User: My target is a DinB family protein from Bacteroidota, and my binder is a 69-residue minibinder. What is the site like?

Target: MNISRKNALKSIFGALITLPVFSKKQAEKDFLAFKKEFSEAWRSSLDYTLKLYNQMPEEKFDFRYTPESFSFRTQFVHCLTFNTAQICGRLNIPNPHDEKEKKNGFWKNLTKAELETEIKDFYAWVEKTLFETKPEKLMQLESFAGGKIPVWRLFYALENHIIHHRGQVVCYLRLNDITPIGYIGW

Starting binder: MDVDDLSDEERIAVADRIAELAELISTGRDSSRATKRELGYLLAEGLDDFIVRSALRERGAFDLVFAFV

Predicted structure:
Amino acid sequence: MNISRKNALKSIFGALITLPVFSKKQAEKDFLAFKKEFSEAWRSSLDYTLKLYNQMPEEKFDFRYTPESFSFRTQFVHCLTFNTAQICGRLNIPNPHDEKEKKNGFWKNLTKAELETEIKDFYAWVEKTLFETKPEKLMQLESFAGGKIPVWRLFYALENHIIHHRGQVVCYLRLNDITPIGYIGW
Amino acid sequence: MDVDDLSDEERIAVADRIAELAELISTGRDSSRATKRELGYLLAEGLDDFIVRSALRERGAFDLVFAFV
């Protein structure tokens, strides 16, 4: 039905009016469930991230398992800074870290409590950014990891990146004789 | 090394070295353990530094580095 009718409408009315309207409405419907489900999973991700984060005593935040590994601190800072930059570059929006990062050593000098606040702020900012991103932008293809993906896929890729590093954090805890909390996956 | 003790020029040199090593590994020109270890060390020390990241972006290397973290 719709393909044949759309083609007929294009020939009669210079289809741009009809086609973009249908695409916007259908895209908004398709993304409504994604945004809702992402938001619920993202809040569980925050809960899991913070619970693991808080298990490490602050005096062990600079622990590395080899000289070339990230520290425990850097595992979280990296997730925040890379994921935020990846979103901002593809959405062409201001990076909320830009001004604070101009101070040398900003991330390294945060206390455990201050970095926890940055983690919470990052999670809130991502959720807000997804909800404010219009459907046509979410469908737009952007370069990522040597290919092109739709922008909505970028938010899924952010969670994968956090999962990757959060899995490493479990090992940091165990190497310090701390039994990690049970899996809180989504 | 502590990146906070480096000059701006030295931080830019760190970014240049990161981009070079990442390219060597990704193209298969040098995948030795020593090269991978040097890249890992430089990333662990420098990747959270504003000047290092800005220099990587200017060189078009920021996304390439993502594969090694």

Advisor: The site is mostly helices and loops. Target F70, F82 and F144 offer aromatic surface, H78, H161 and H164 add polar rings, and R64, E68, R90, E101 and K108 form salt bridges with the binder. Every structure and outcome here is a prediction, with no measured affinity behind it.

User: What does V69→T do at the binder's C-terminus?

Advisor: The modelled interface improves, and this variant becomes the running best. Threonine keeps valine's contacts with target F70 and H78 and adds a hydrogen bond to H78, probably benefiting from a hydroxyl on a similarly shaped side chain. Binder D48 also gains a hydrogen bond to target T74.

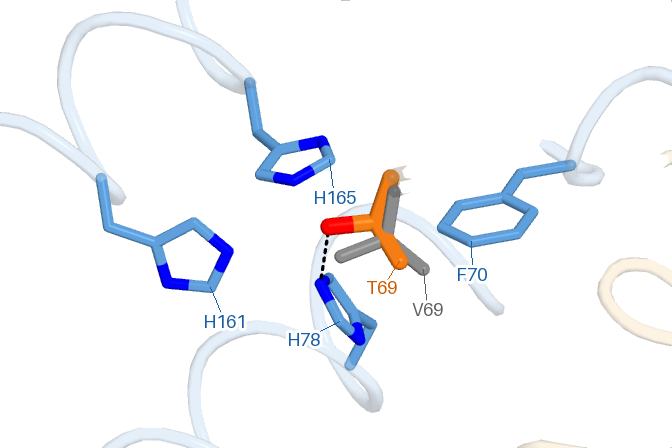
V69→T, with the old side chain in gray, the new one in orange, and target F70, H78, H161 and H165 in blue. In every panel, a dashed line is a polar contact in that particular model; the text goes by what most predictions agree on, which may be fewer bonds.

User: And T69→S at the same position?

Advisor: It ranks about the same, so T69 stays. Serine also touches target F70 and hydrogen-bonds to H78, which suggests that the hydroxyl matters more than threonine's methyl group.

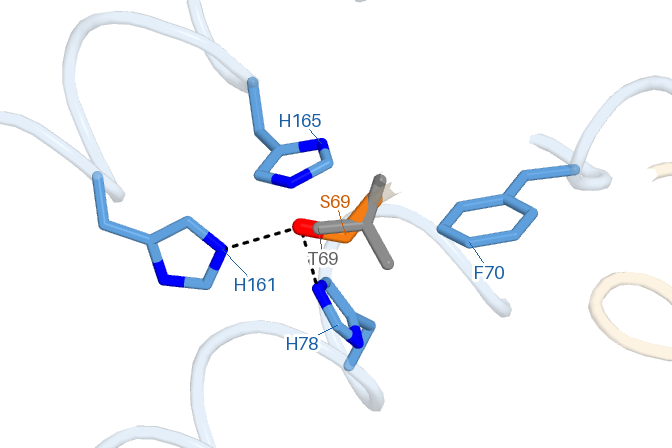
T69→S beside target F70, H78, H161 and H165.

User: What about F66→H in helix 4, together with T69→E?

Advisor: By the model, this variant is far less likely to bind. It has no reliable placement, so its contacts are unknown. In the running best, F66 lies against target F82 and H161, and T69 bonds to H78. A more polar ring and a longer, charged side chain may both fit poorly here, but their effects cannot be separated.

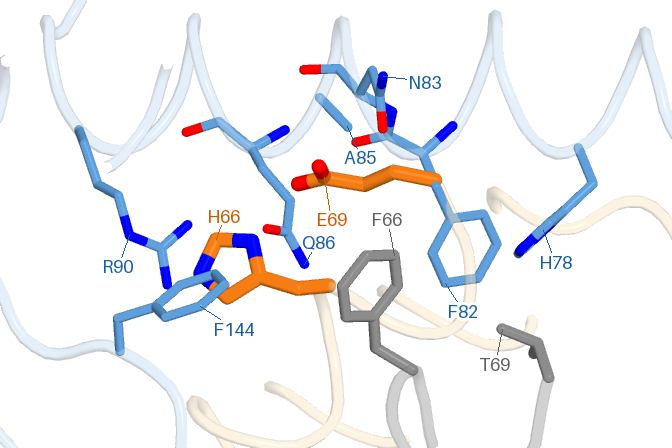
F66→H and T69→E laid onto the earlier design's pose, near target H78, F82 and F144.

User: How does L47→Y fare, in the loop after helix 2?

Advisor: It ranks lower, and its position on the target is uncertain. Leucine nestles against target F70 and F82, where a bulkier ring with a polar tip may not fit.

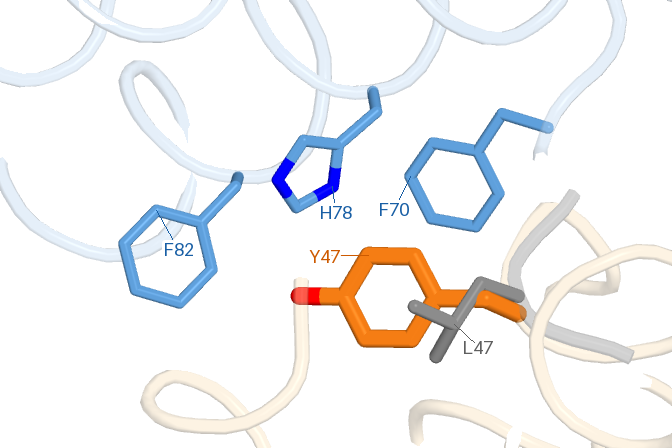
L47→Y with target F70, H78 and F82.

User: What happens with F50→G in helix 3?

Advisor: This is expected to be a stronger binder, and it becomes the running best. Phenylalanine rested against target E101, which glycine hardly reaches, and the backbone of binder D4 gains a hydrogen bond to target N104. A wholly nonpolar ring may have been a poor neighbour for a carboxylate, though the contacts do not settle the cause.

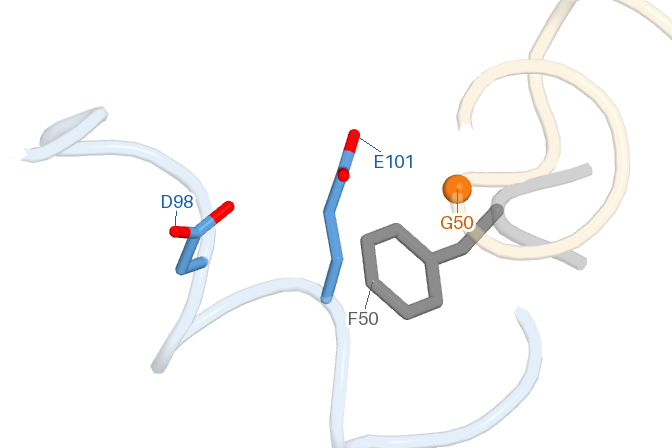
F50→G near target D98 and E101.

User: And R53→K, in the same helix?

Advisor: The modelled interface deteriorates, so R53 stays. Lysine preserves the salt bridge to target E101 and the contact with F82, but loses T81, and binder D4 loses its bond to target N104. Arginine's broad, flat end probably spans this patch better.

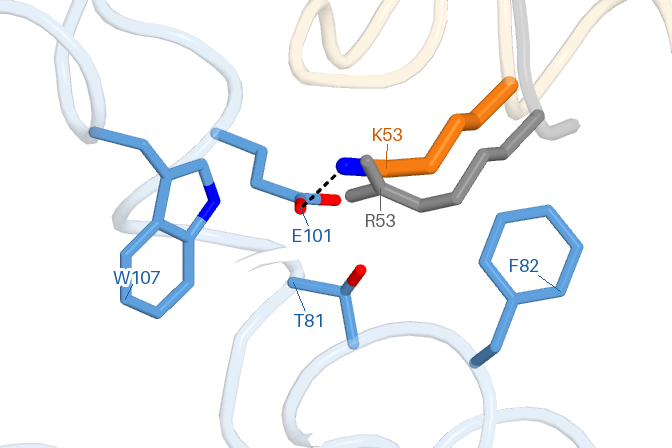
R53→K among target T81, F82, E101 and W107.

User: What about G50→Y with R57→K, both in helix 3?

Advisor: The pair ranks far higher, and both substitutions enter the running best. Where glycine only grazed target E101, tyrosine lies along E101 and K102, and binder F66 gains contact with target F144. Position 57 scarcely meets target A85 before or after. Tyrosine's polar tip may suit these charged neighbours better than phenylalanine's bare ring did, but neither substitution can be credited alone.

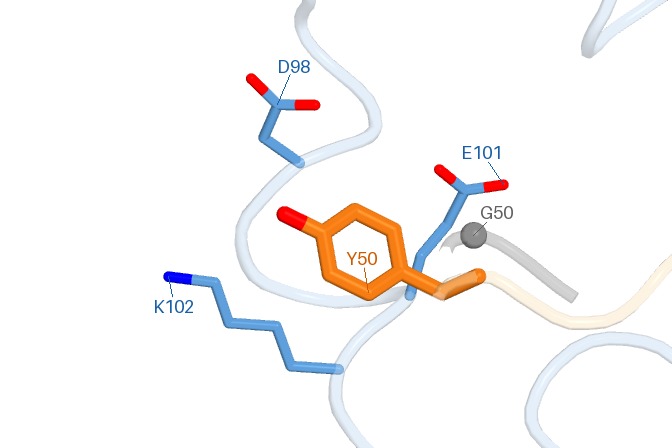
G50→Y beside target D98, E101 and K102.

User: What comes of D4→W in the N-terminal loop, plus G40→R in helix 2?

Advisor: Predicted binding is essentially unchanged, and neither is kept. Tryptophan retains the backbone bond to target N104 and trades the K108 salt bridge for packing along N104, G105 and K108. Arginine leans on target E68, which glycine only brushed. The gains and losses may cancel.

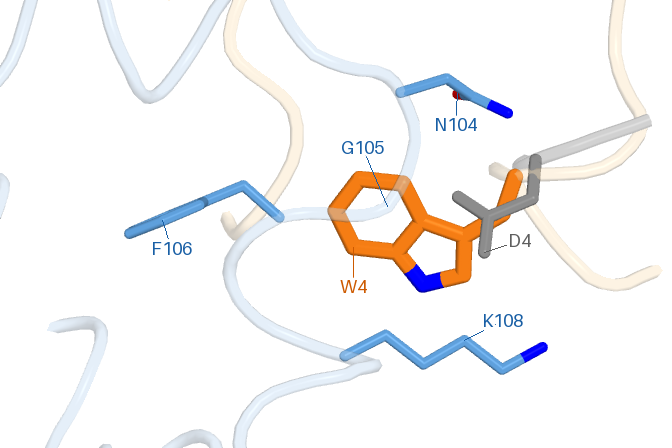
D4→W with target N104, G105, F106 and K108.

User: How about D48→M, in the loop before helix 3?

Advisor: The model makes this variant less likely to bind. Methionine keeps contact with target T74 and V77 and also reaches R73, W107 and K108, but gives up the hydrogen bond to T74. Binder R53 also slips off target F82. The extra surface apparently cannot replace a short, charged side chain.

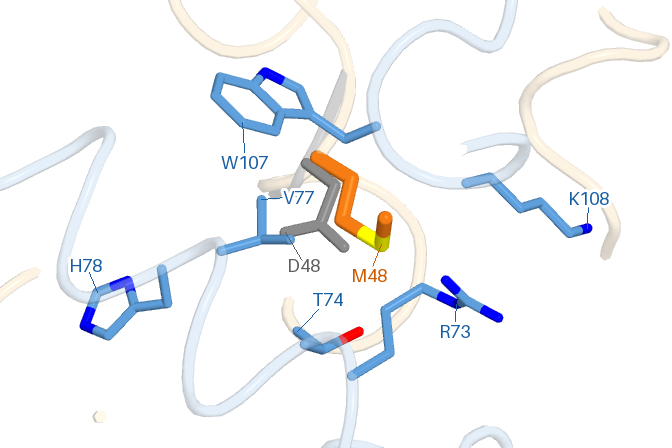
D48→M among target R73, T74, V77, W107 and K108.

User: And L43→W in helix 2?

Advisor: It ranks far lower, with no dependable bound arrangement. Leucine only skims target F70, so lost contacts do not explain the result. The large indole might crowd the interface or disturb the binder's own fold.

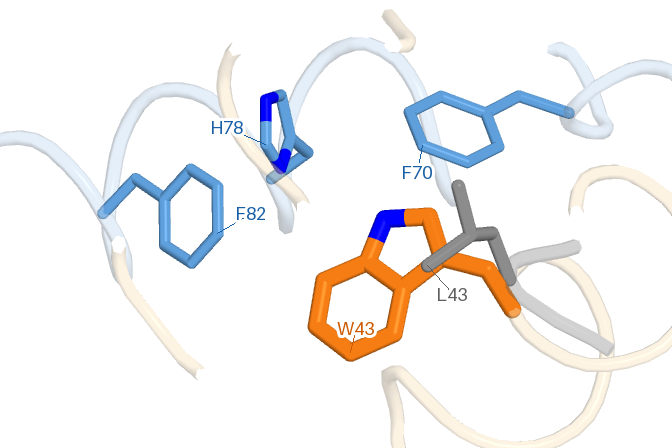
L43→W near target F70, H78 and F82.

User: Back at the C-terminus, what does T69→I do?

Advisor: A much weaker binder is expected. Isoleucine still touches target F70 and H78 but cannot hydrogen-bond through its side chain. Binder D48 also loses target T74, and binder R53 loses target F82. Taken with valine and serine, this points to a preference for a small side chain bearing a hydroxyl.

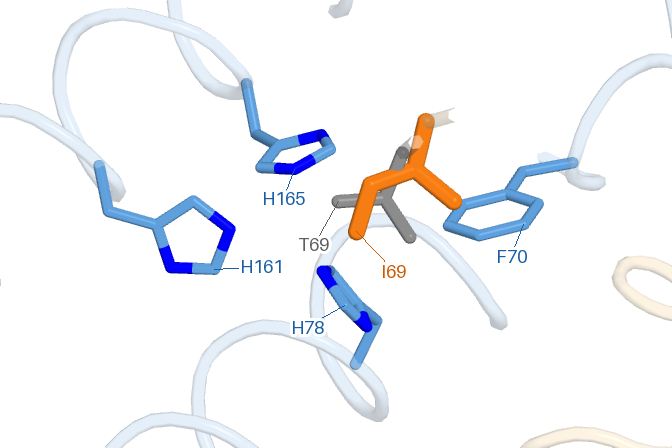
T69→I beside target F70, H78, H161 and H165.

User: What about the loop substitution D48→Q?

Advisor: The variant ranks lower. Glutamine keeps the hydrogen bond to target T74 but loses contact with V77. That bond alone therefore seems insufficient, and aspartate's length or charge, which methionine also lacks, may matter.

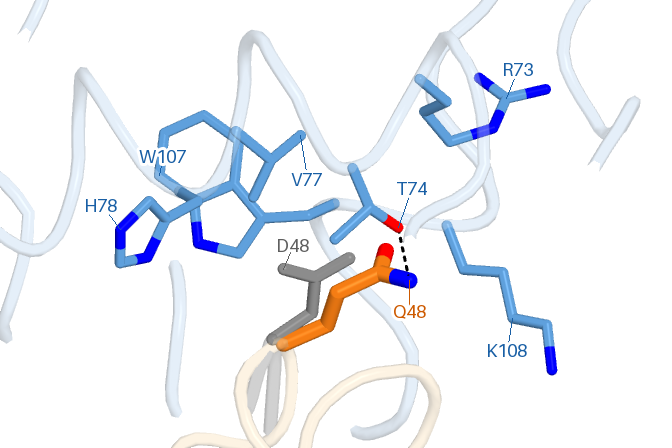
D48→Q with target R73, T74, V77 and K108.

User: And D4→S, near the N-terminus?

Advisor: The modelled interface holds about level, and D4 stays. Serine keeps the backbone bond to target N104 and drops the salt bridge with K108, while binder D2 and Y41 pick up contacts with target K108 and P67, respectively. As with tryptophan, this salt bridge looks dispensable.

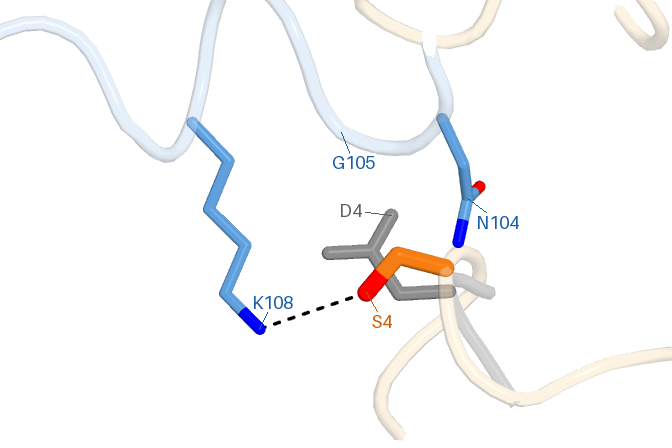
D4→S near target N104, G105 and K108.

User: How do D48→H and Y50→R fare together?

Advisor: They are expected to give a weaker binder. Histidine leaves target T74 and V77 for K108, while arginine touches E101 but misses tyrosine's other partner, K102. The result agrees with the other substitutions at position 48, although either change could be responsible.

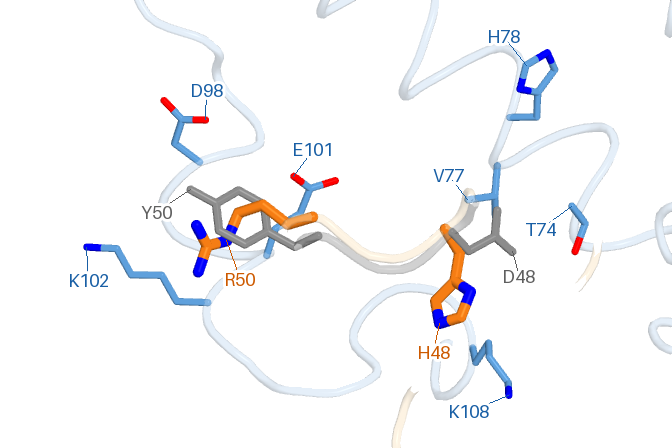
D48→H and Y50→R with target T74, V77, E101, K102 and K108.

User: What does L47→E do in that loop?

Advisor: The modelled interface deteriorates sharply. Glutamate gives up leucine's contact with target F82 for F70, T74 and H78, even hydrogen-bonding to H78. Elsewhere, binder D4 loses its bond to target N104, R53 comes off target F82, and F66 comes off target F144. Placing a charge among aromatic rings probably costs more than the new bond returns.

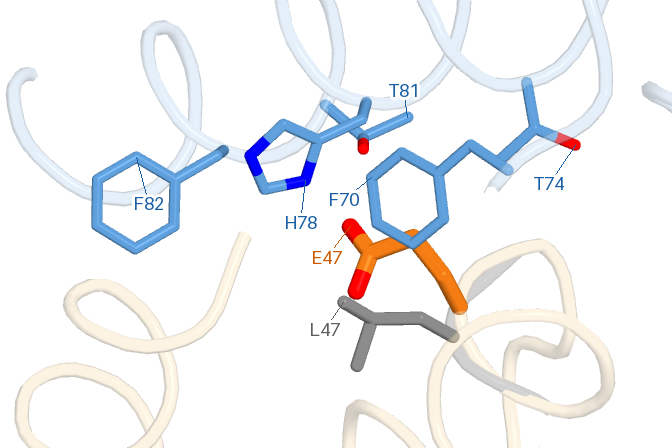
L47→E among target F70, T74, H78, T81 and F82.

User: Which design is best overall, and what does this target want?

Advisor: The best carries F50→Y, R57→K and V69→T. It ranks far higher than the start, and its interface is predicted with confidence.

Final binder: MDVDDLSDEERIAVADRIAELAELISTGRDSSRATKRELGYLLAEGLDDYIVRSALKERGAFDLVFAFT

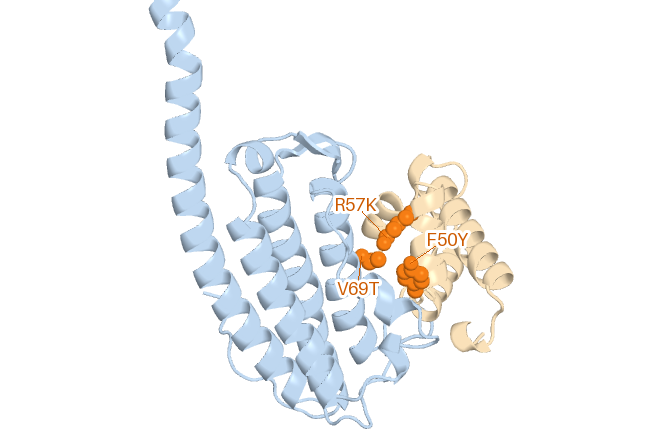
The final complex, with the target in pale blue, the binder in pale orange, and side chains that differ from the start as orange spheres.

The predictions favor a nonpolar centre, with binder L47, F62 and F66 gathered around target F82, and binder A44 against target F70. Nearby, they favor closely fitted polar groups: threonine or serine at 69 for target H78, aspartate at 48 for target T74 and V77, and arginine at 53 for target T81, F82 and E101. Tyrosine at 50, lying along target E101 and K102, is favored in combination with binder K57.

Binder R37, E45 and D63 pair with target E68, R64 and R90, respectively, though no variant tests those salt bridges. Binder position 4 appears tolerant, probably because it holds target N104 through its backbone.

The predictions argue against tryptophan at 43, a large ring or negative charge at 47, replacing D48, lysine at 53, a purely nonpolar side chain at 69, and H66 combined with E69. At this site, a side chain's size and polarity seem to matter more than how much of the target it reaches.